The target was a pentapeptide repeat-containing protein from Hydrocoleum sp. CS-953.

Target sequence: MNQSKGNLSKQKKQEKKSVQEIIEQYQKGERNFSNFDLRGQSFAGYHLSGANFSNCNLRRANFTGCNLKGTNFTKARMGKAILHDIKAGSENDRRIYT

Starting minibinder: SQLRRLLEYLEELVAEAERREAAGEPVDDEAEDIAGSLSYINFVAQLEDPEESLALLEEFRRRAAGRSEAYRRKQRILDEAIEALRRRIARRR

All structures and outcomes here were predicted computationally, and none has been tested experimentally.

## Gly36 and Arg91

The first mutant had serine in place of both Gly36, which grazed target Met78 and Leu83, and Arg91, which hydrogen-bonded to the target's Thr98 backbone. It was expected to be a far weaker binder, with no reliable pose. Crowding at position 36 or a lost hydrogen bond could be responsible.

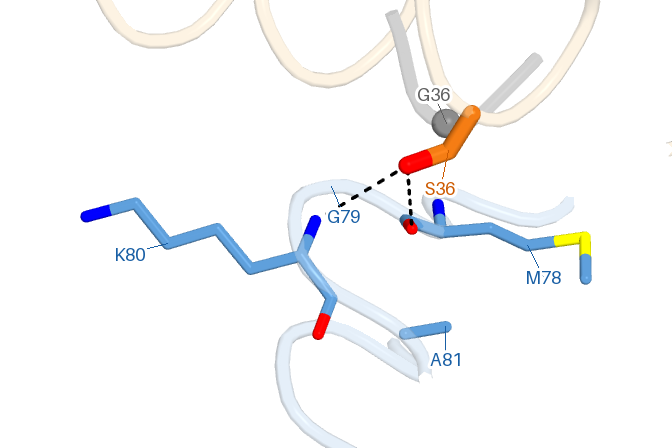
Serine in place of Gly36 near target Met78 and Gly79, with the old residue gray, the new one orange and the target blue. The close-ups each come from a single predicted structure, whose polar contacts are dashed; only those that persist from model to model count as bonds in the text.

## Tyr9

Phenylalanine went in place of Tyr9, which rested on target Lys75 and Ala76 from the binder's first helix. The predicted effect was positive, making this the working design. The ring kept both neighbors, and binder Glu16 gained a salt bridge to target Arg77. The hydroxyl was apparently dispensable.

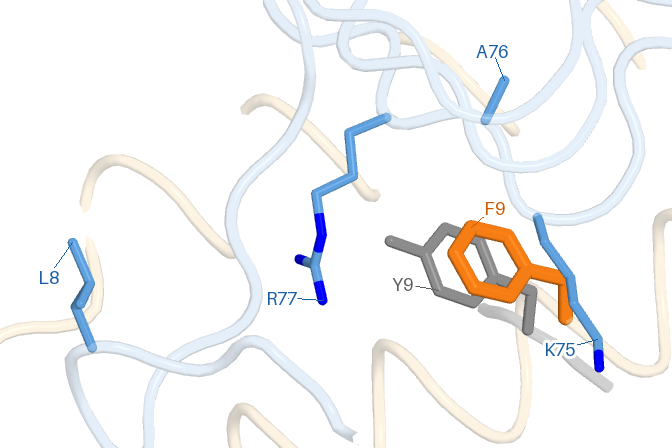
Phenylalanine in place of Tyr9, beside target Lys75 and Ala76.

## Phe9 and Gly36

This mutant carried methionine in place of both Phe9, on target Lys75 and Ala76, and Gly36, near target Met78 and Leu83. The pair was predicted to be very harmful. No dependable pose emerged, perhaps because the ring was gone or position 36 was overfilled.

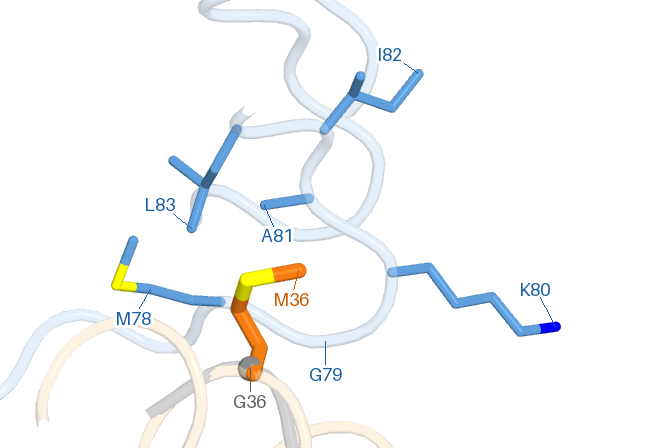
Methionine in place of Gly36, laid onto the earlier pose near target Met78 and Leu83.

## Asp33 and Tyr40

Glutamate in place of Asp33 came with arginine in place of Tyr40, both in the second helix. The aspartate had salt-bridged target Arg59 and Arg77 and hydrogen-bonded to the Gly79 backbone, while the tyrosine covered target Phe73, Met78, Leu83, Ile86 and Ala88. The predicted effect was strongly negative, and the pose became uncertain. A longer acid may misalign the bridges, and a charge probably suits that greasy patch poorly.

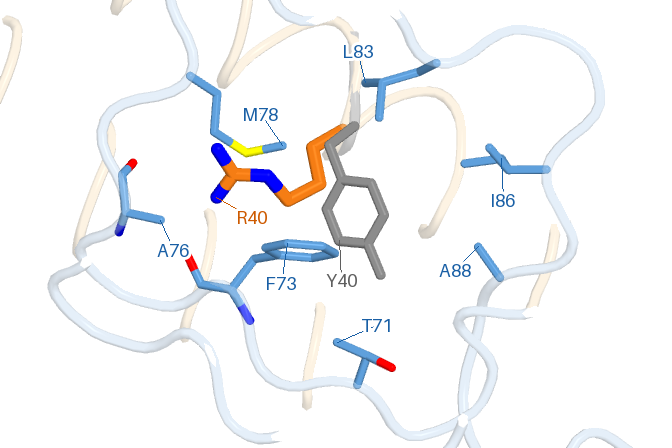
Arginine in place of Tyr40, laid onto the earlier pose near target Phe73, Met78 and Leu83.

## Phe9 and Glu32

Next came glutamate in place of Phe9 and lysine in place of Glu32. The originals lay against target Lys75 and Ala76, and Gly79 and Lys80, respectively. A much weaker binder was expected, and it could not be placed reliably. Losing the ring may have hurt, as may putting a positive charge beside target Lys80.

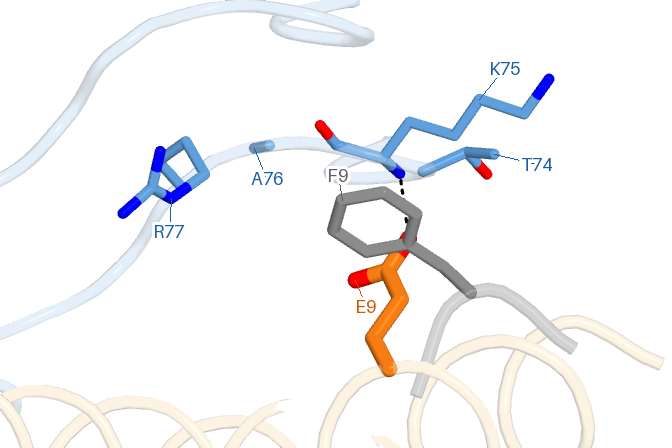
Glutamate in place of Phe9, near target Lys75 and Ala76.

## Phe9 alone

Isoleucine went in place of Phe9, the ring on target Lys75 and Ala76. This was predicted to be very harmful, leaving no trustworthy pose. Since isoleucine is also hydrophobic, the site probably needs a flat aromatic shape.

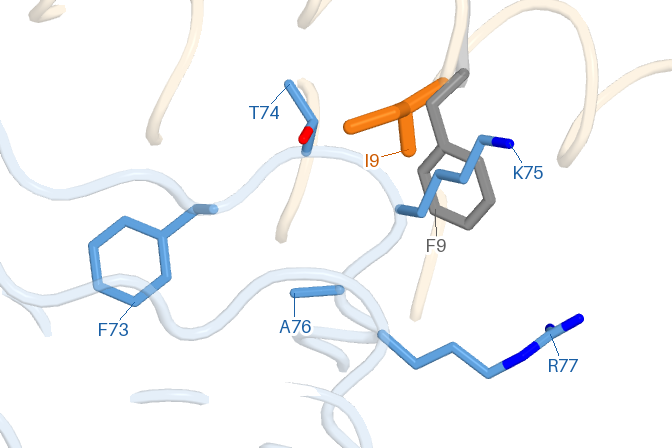
Isoleucine in place of Phe9, laid onto the earlier pose near target Lys75 and Ala76.

## Gln2, Leu6 and Tyr40

This mutant combined methionine in place of Gln2, tyrosine in place of Leu6 and isoleucine in place of Tyr40. Gln2 had brushed target Thr71 and Gly89, Leu6 had brushed target Phe73, and Tyr40 had covered the hydrophobic patch. It was expected to be a stronger binder and became the working design.

In a shifted pose, Met2 met target Asn72, Tyr6 lay on target Phe73 and Thr74 and hydrogen-bonded to the Phe73 backbone, and Ile40 retained target Phe73, Met78 and Leu83. Closer packing along the first helix may have outweighed a lost salt bridge between binder Asp29 and target Arg59, though no mutation can be credited individually.

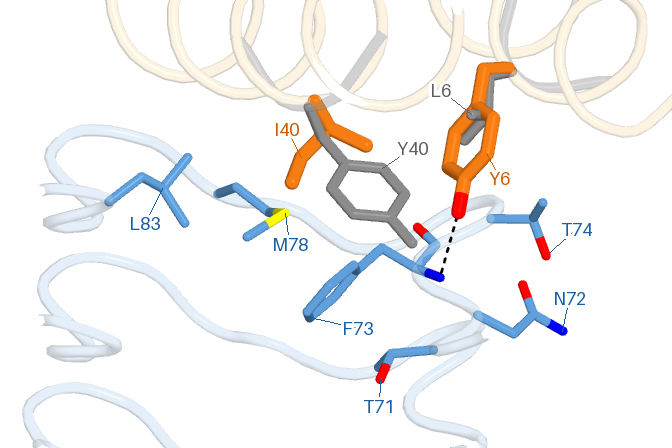
Isoleucine in place of Tyr40 and tyrosine in place of Leu6 near target Phe73, with the old binder laid onto the new pose.

## Glu16 and Gly36

Methionine went in place of Glu16, which touched target Leu8 and bridged to Arg77, and glutamate in place of Gly36, which skimmed target Met78. The predicted effect was sharply negative, with no credible pose. Either removing the bridge or squeezing an acid into position 36 could explain it.

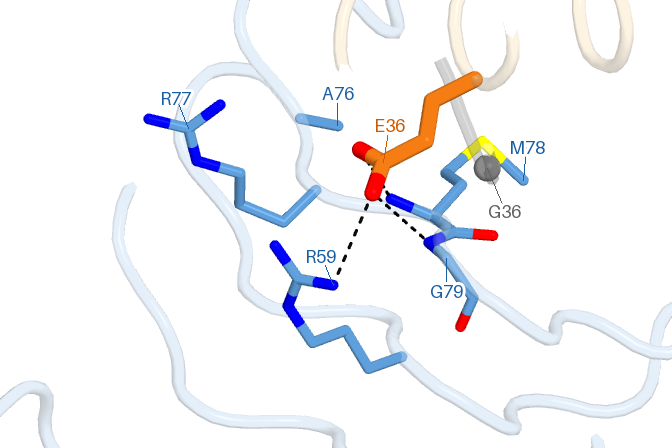
Glutamate in place of Gly36, near target Arg77 and Met78.

## Glu16 and Ile40

Glutamine in place of Glu16, the partner of target Arg77, accompanied valine in place of Ile40, which sat on target Phe73, Met78 and Leu83. The mutant was expected to be a weaker binder. Gln16 kept target Leu8 but lost the bridge, and the shorter Val40 reached only Met78. Both losses plausibly mattered.

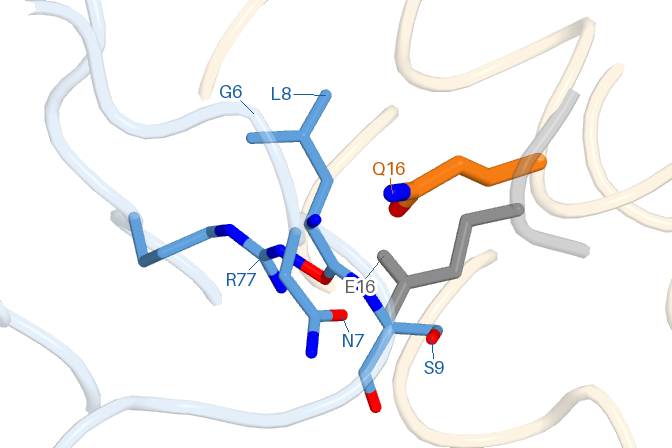
Glutamine in place of Glu16, near target Leu8 and Arg77.

## Glu48

Glutamine went in place of Glu48, a binder loop residue with no lasting target contact. The mutation was predicted to be harmless but no improvement, so it was not kept. Glutamine also stayed clear of the target, which likely explains the indifference.

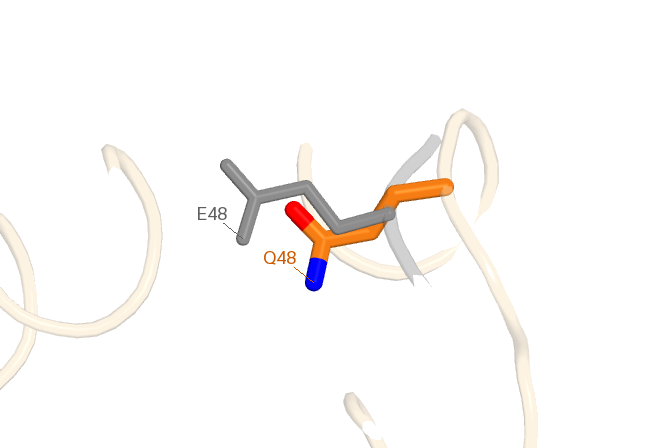
Glutamine in place of Glu48, with no target residue close enough to draw.

## Phe43

Here glutamine stood in place of Phe43, which nestled against target Leu68, Ile86 and Ala88. The predicted effect was negative. Gln43 only grazed Ile86 and Ala88, and binder Leu47 lost Ala88 too. A polar amide seems a poor cover for these nonpolar residues.

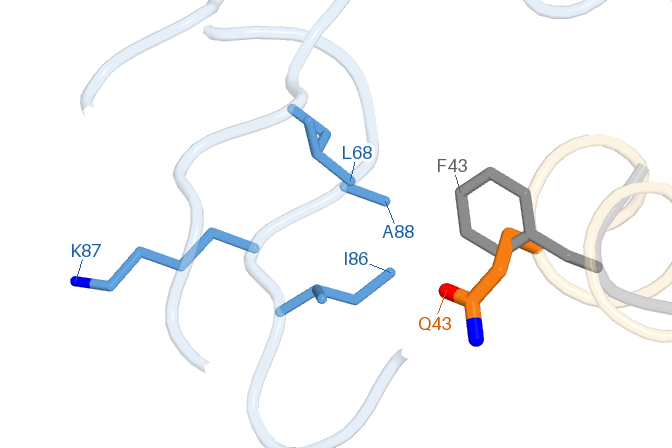
Glutamine in place of Phe43, near target Leu68, Ile86 and Ala88.

## Arg5, Tyr6 and Ile40

The mutations were glutamine in place of Arg5, threonine in place of Tyr6 and leucine in place of Ile40. Arg5 had skimmed target Thr74, Tyr6 had engaged target Phe73 and Thr74, and Ile40 had sat on the hydrophobic patch. Together they were predicted to be harmful.

The pose moved and Gln5 hydrogen-bonded to Thr74, but Thr6 had no stable contact, Leu40 kept only Phe73, and binder Glu32 left target Gly79. The lost packing probably outweighed the new bond.

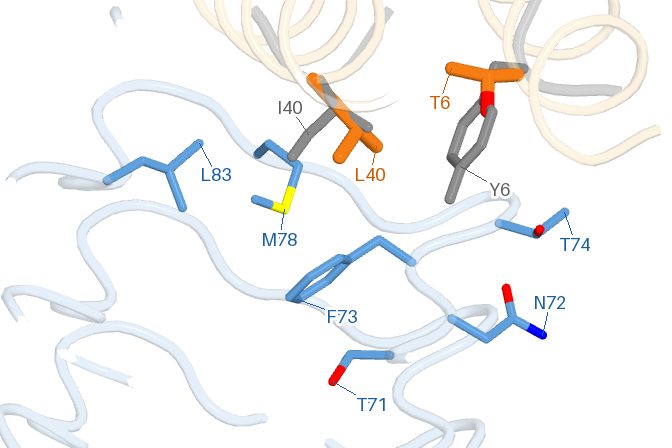
Leucine in place of Ile40 and threonine in place of Tyr6, near target Phe73, Thr74 and Met78.

## Glu16, Arg19 and Glu32

Tryptophan went in place of Glu16, lysine in place of Arg19 and glutamine in place of Glu32. The glutamates had contacted target Leu8 and Arg77, and Gly79 and Lys80, respectively, while Arg19 had no regular partner. This was expected to be a far weaker binder.

Neither Trp16 nor Lys19 held the target, and Gln32 kept only Lys80. Binder Asp33 also lost its bridge to target Arg77, so leaving that arginine unpaired was a likely cost.

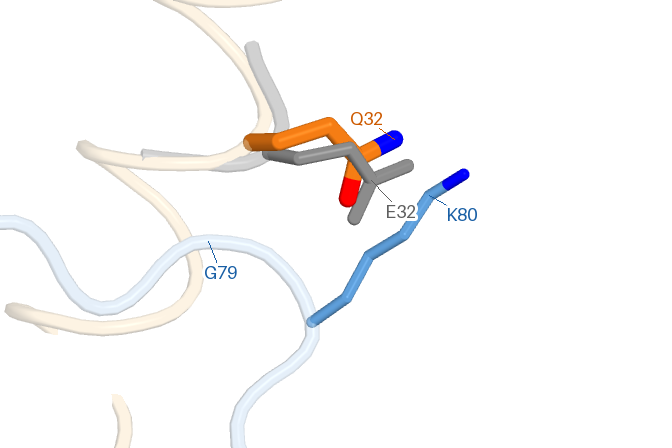
Glutamine in place of Glu32, beside target Gly79 and Lys80.

## Tyr6 and Glu32

Phenylalanine in place of Tyr6, which hydrogen-bonded to the target's Phe73 backbone, was paired with aspartate in place of Glu32, which lay on target Gly79 and Lys80. The predicted effect was negative. Both kept their packing, and although the hydrogen bond vanished, Asp32 gained a salt bridge to Lys80. These contacts do not clearly explain the result.

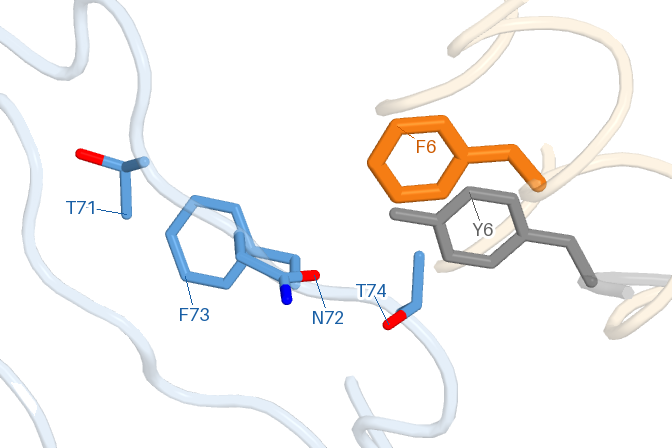
Phenylalanine in place of Tyr6, beside target Phe73 and Thr74.

## Tyr6 and Ser39

Leucine went in place of Tyr6, which engaged target Phe73 and Thr74, and arginine in place of Ser39, which just reached target Leu83. The pair was predicted to be helpful and entered the working design.

The restored Leu6 touched only Thr74, and binder Phe9 lost target Ala76, but Arg39 settled against Leu83. Its long carbon chain may have supplied useful packing, though it was never tried alone. Tyrosine's hydrogen bond was evidently not essential.

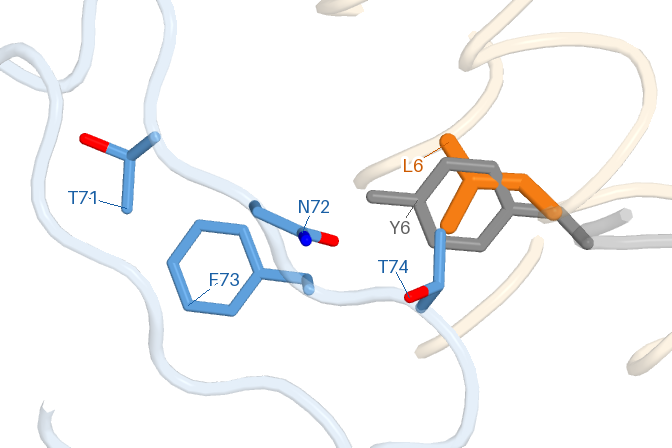
Leucine in place of Tyr6, near target Phe73 and Thr74.

## Glu16, Glu32 and Leu47

This mutant had glutamine in place of Glu16, methionine in place of Glu32 and glutamine in place of Leu47. The originals had bridged to target Arg77, rested on target Gly79 and Lys80, and touched target Ala88, respectively. The predicted effect was strongly negative.

As the pose shifted, Gln47 added target Lys69, but Gln16 only brushed Arg77, Met32 kept just Lys80, and binder Leu6 left target Thr74. Removing acids from beside a positively charged surface probably contributed.

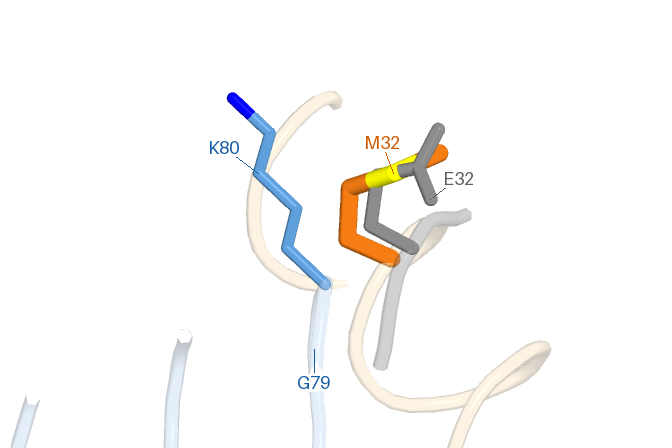
Methionine in place of Glu32, beside target Gly79 and Lys80.

## What the target wants

The best design carried Met2, Phe9, Arg39 and Ile40 as its changes from the start. It was expected to be a much stronger binder, with a confidently modelled interface.

Final sequence: SMLRRLLEFLEELVAEAERREAAGEPVDDEAEDIAGSLRIINFVAQLEDPEESLALLEEFRRRAAGRSEAYRRKQRILDEAIEALRRRIARRR

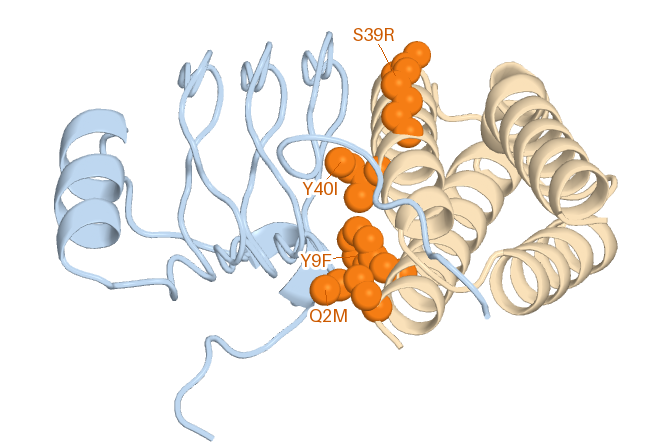
The final complex, with the target pale blue, the binder pale orange and side chains that differ from the start as orange spheres.

The predictions favor hydrophobic packing alongside well-placed acids. Binder Ile40 covered target Phe73, Met78 and Leu83, with Arg39 also on Leu83. Binder Phe43 lay on target Leu68 and Ile86 through Ala88, with Leu47 also on Ala88. Along the first helix, Met2 met target Asn72, Arg5 and Leu6 met Thr74, and Phe9 met Lys75. Among the binder's acids, Asp33 bridged target Arg59 and Arg77, Glu16 also bridged Arg77, and Glu32 lay against target Gly79 and Lys80.

The clearest preferences, from single mutations, were for phenylalanine over tyrosine or isoleucine at position 9, and over glutamine at 43. The predictions also argue against replacing Gly36, altering the acids at 16, 32 and 33, or putting arginine, valine or leucine at 40, though those mutations only ever appeared in combinations.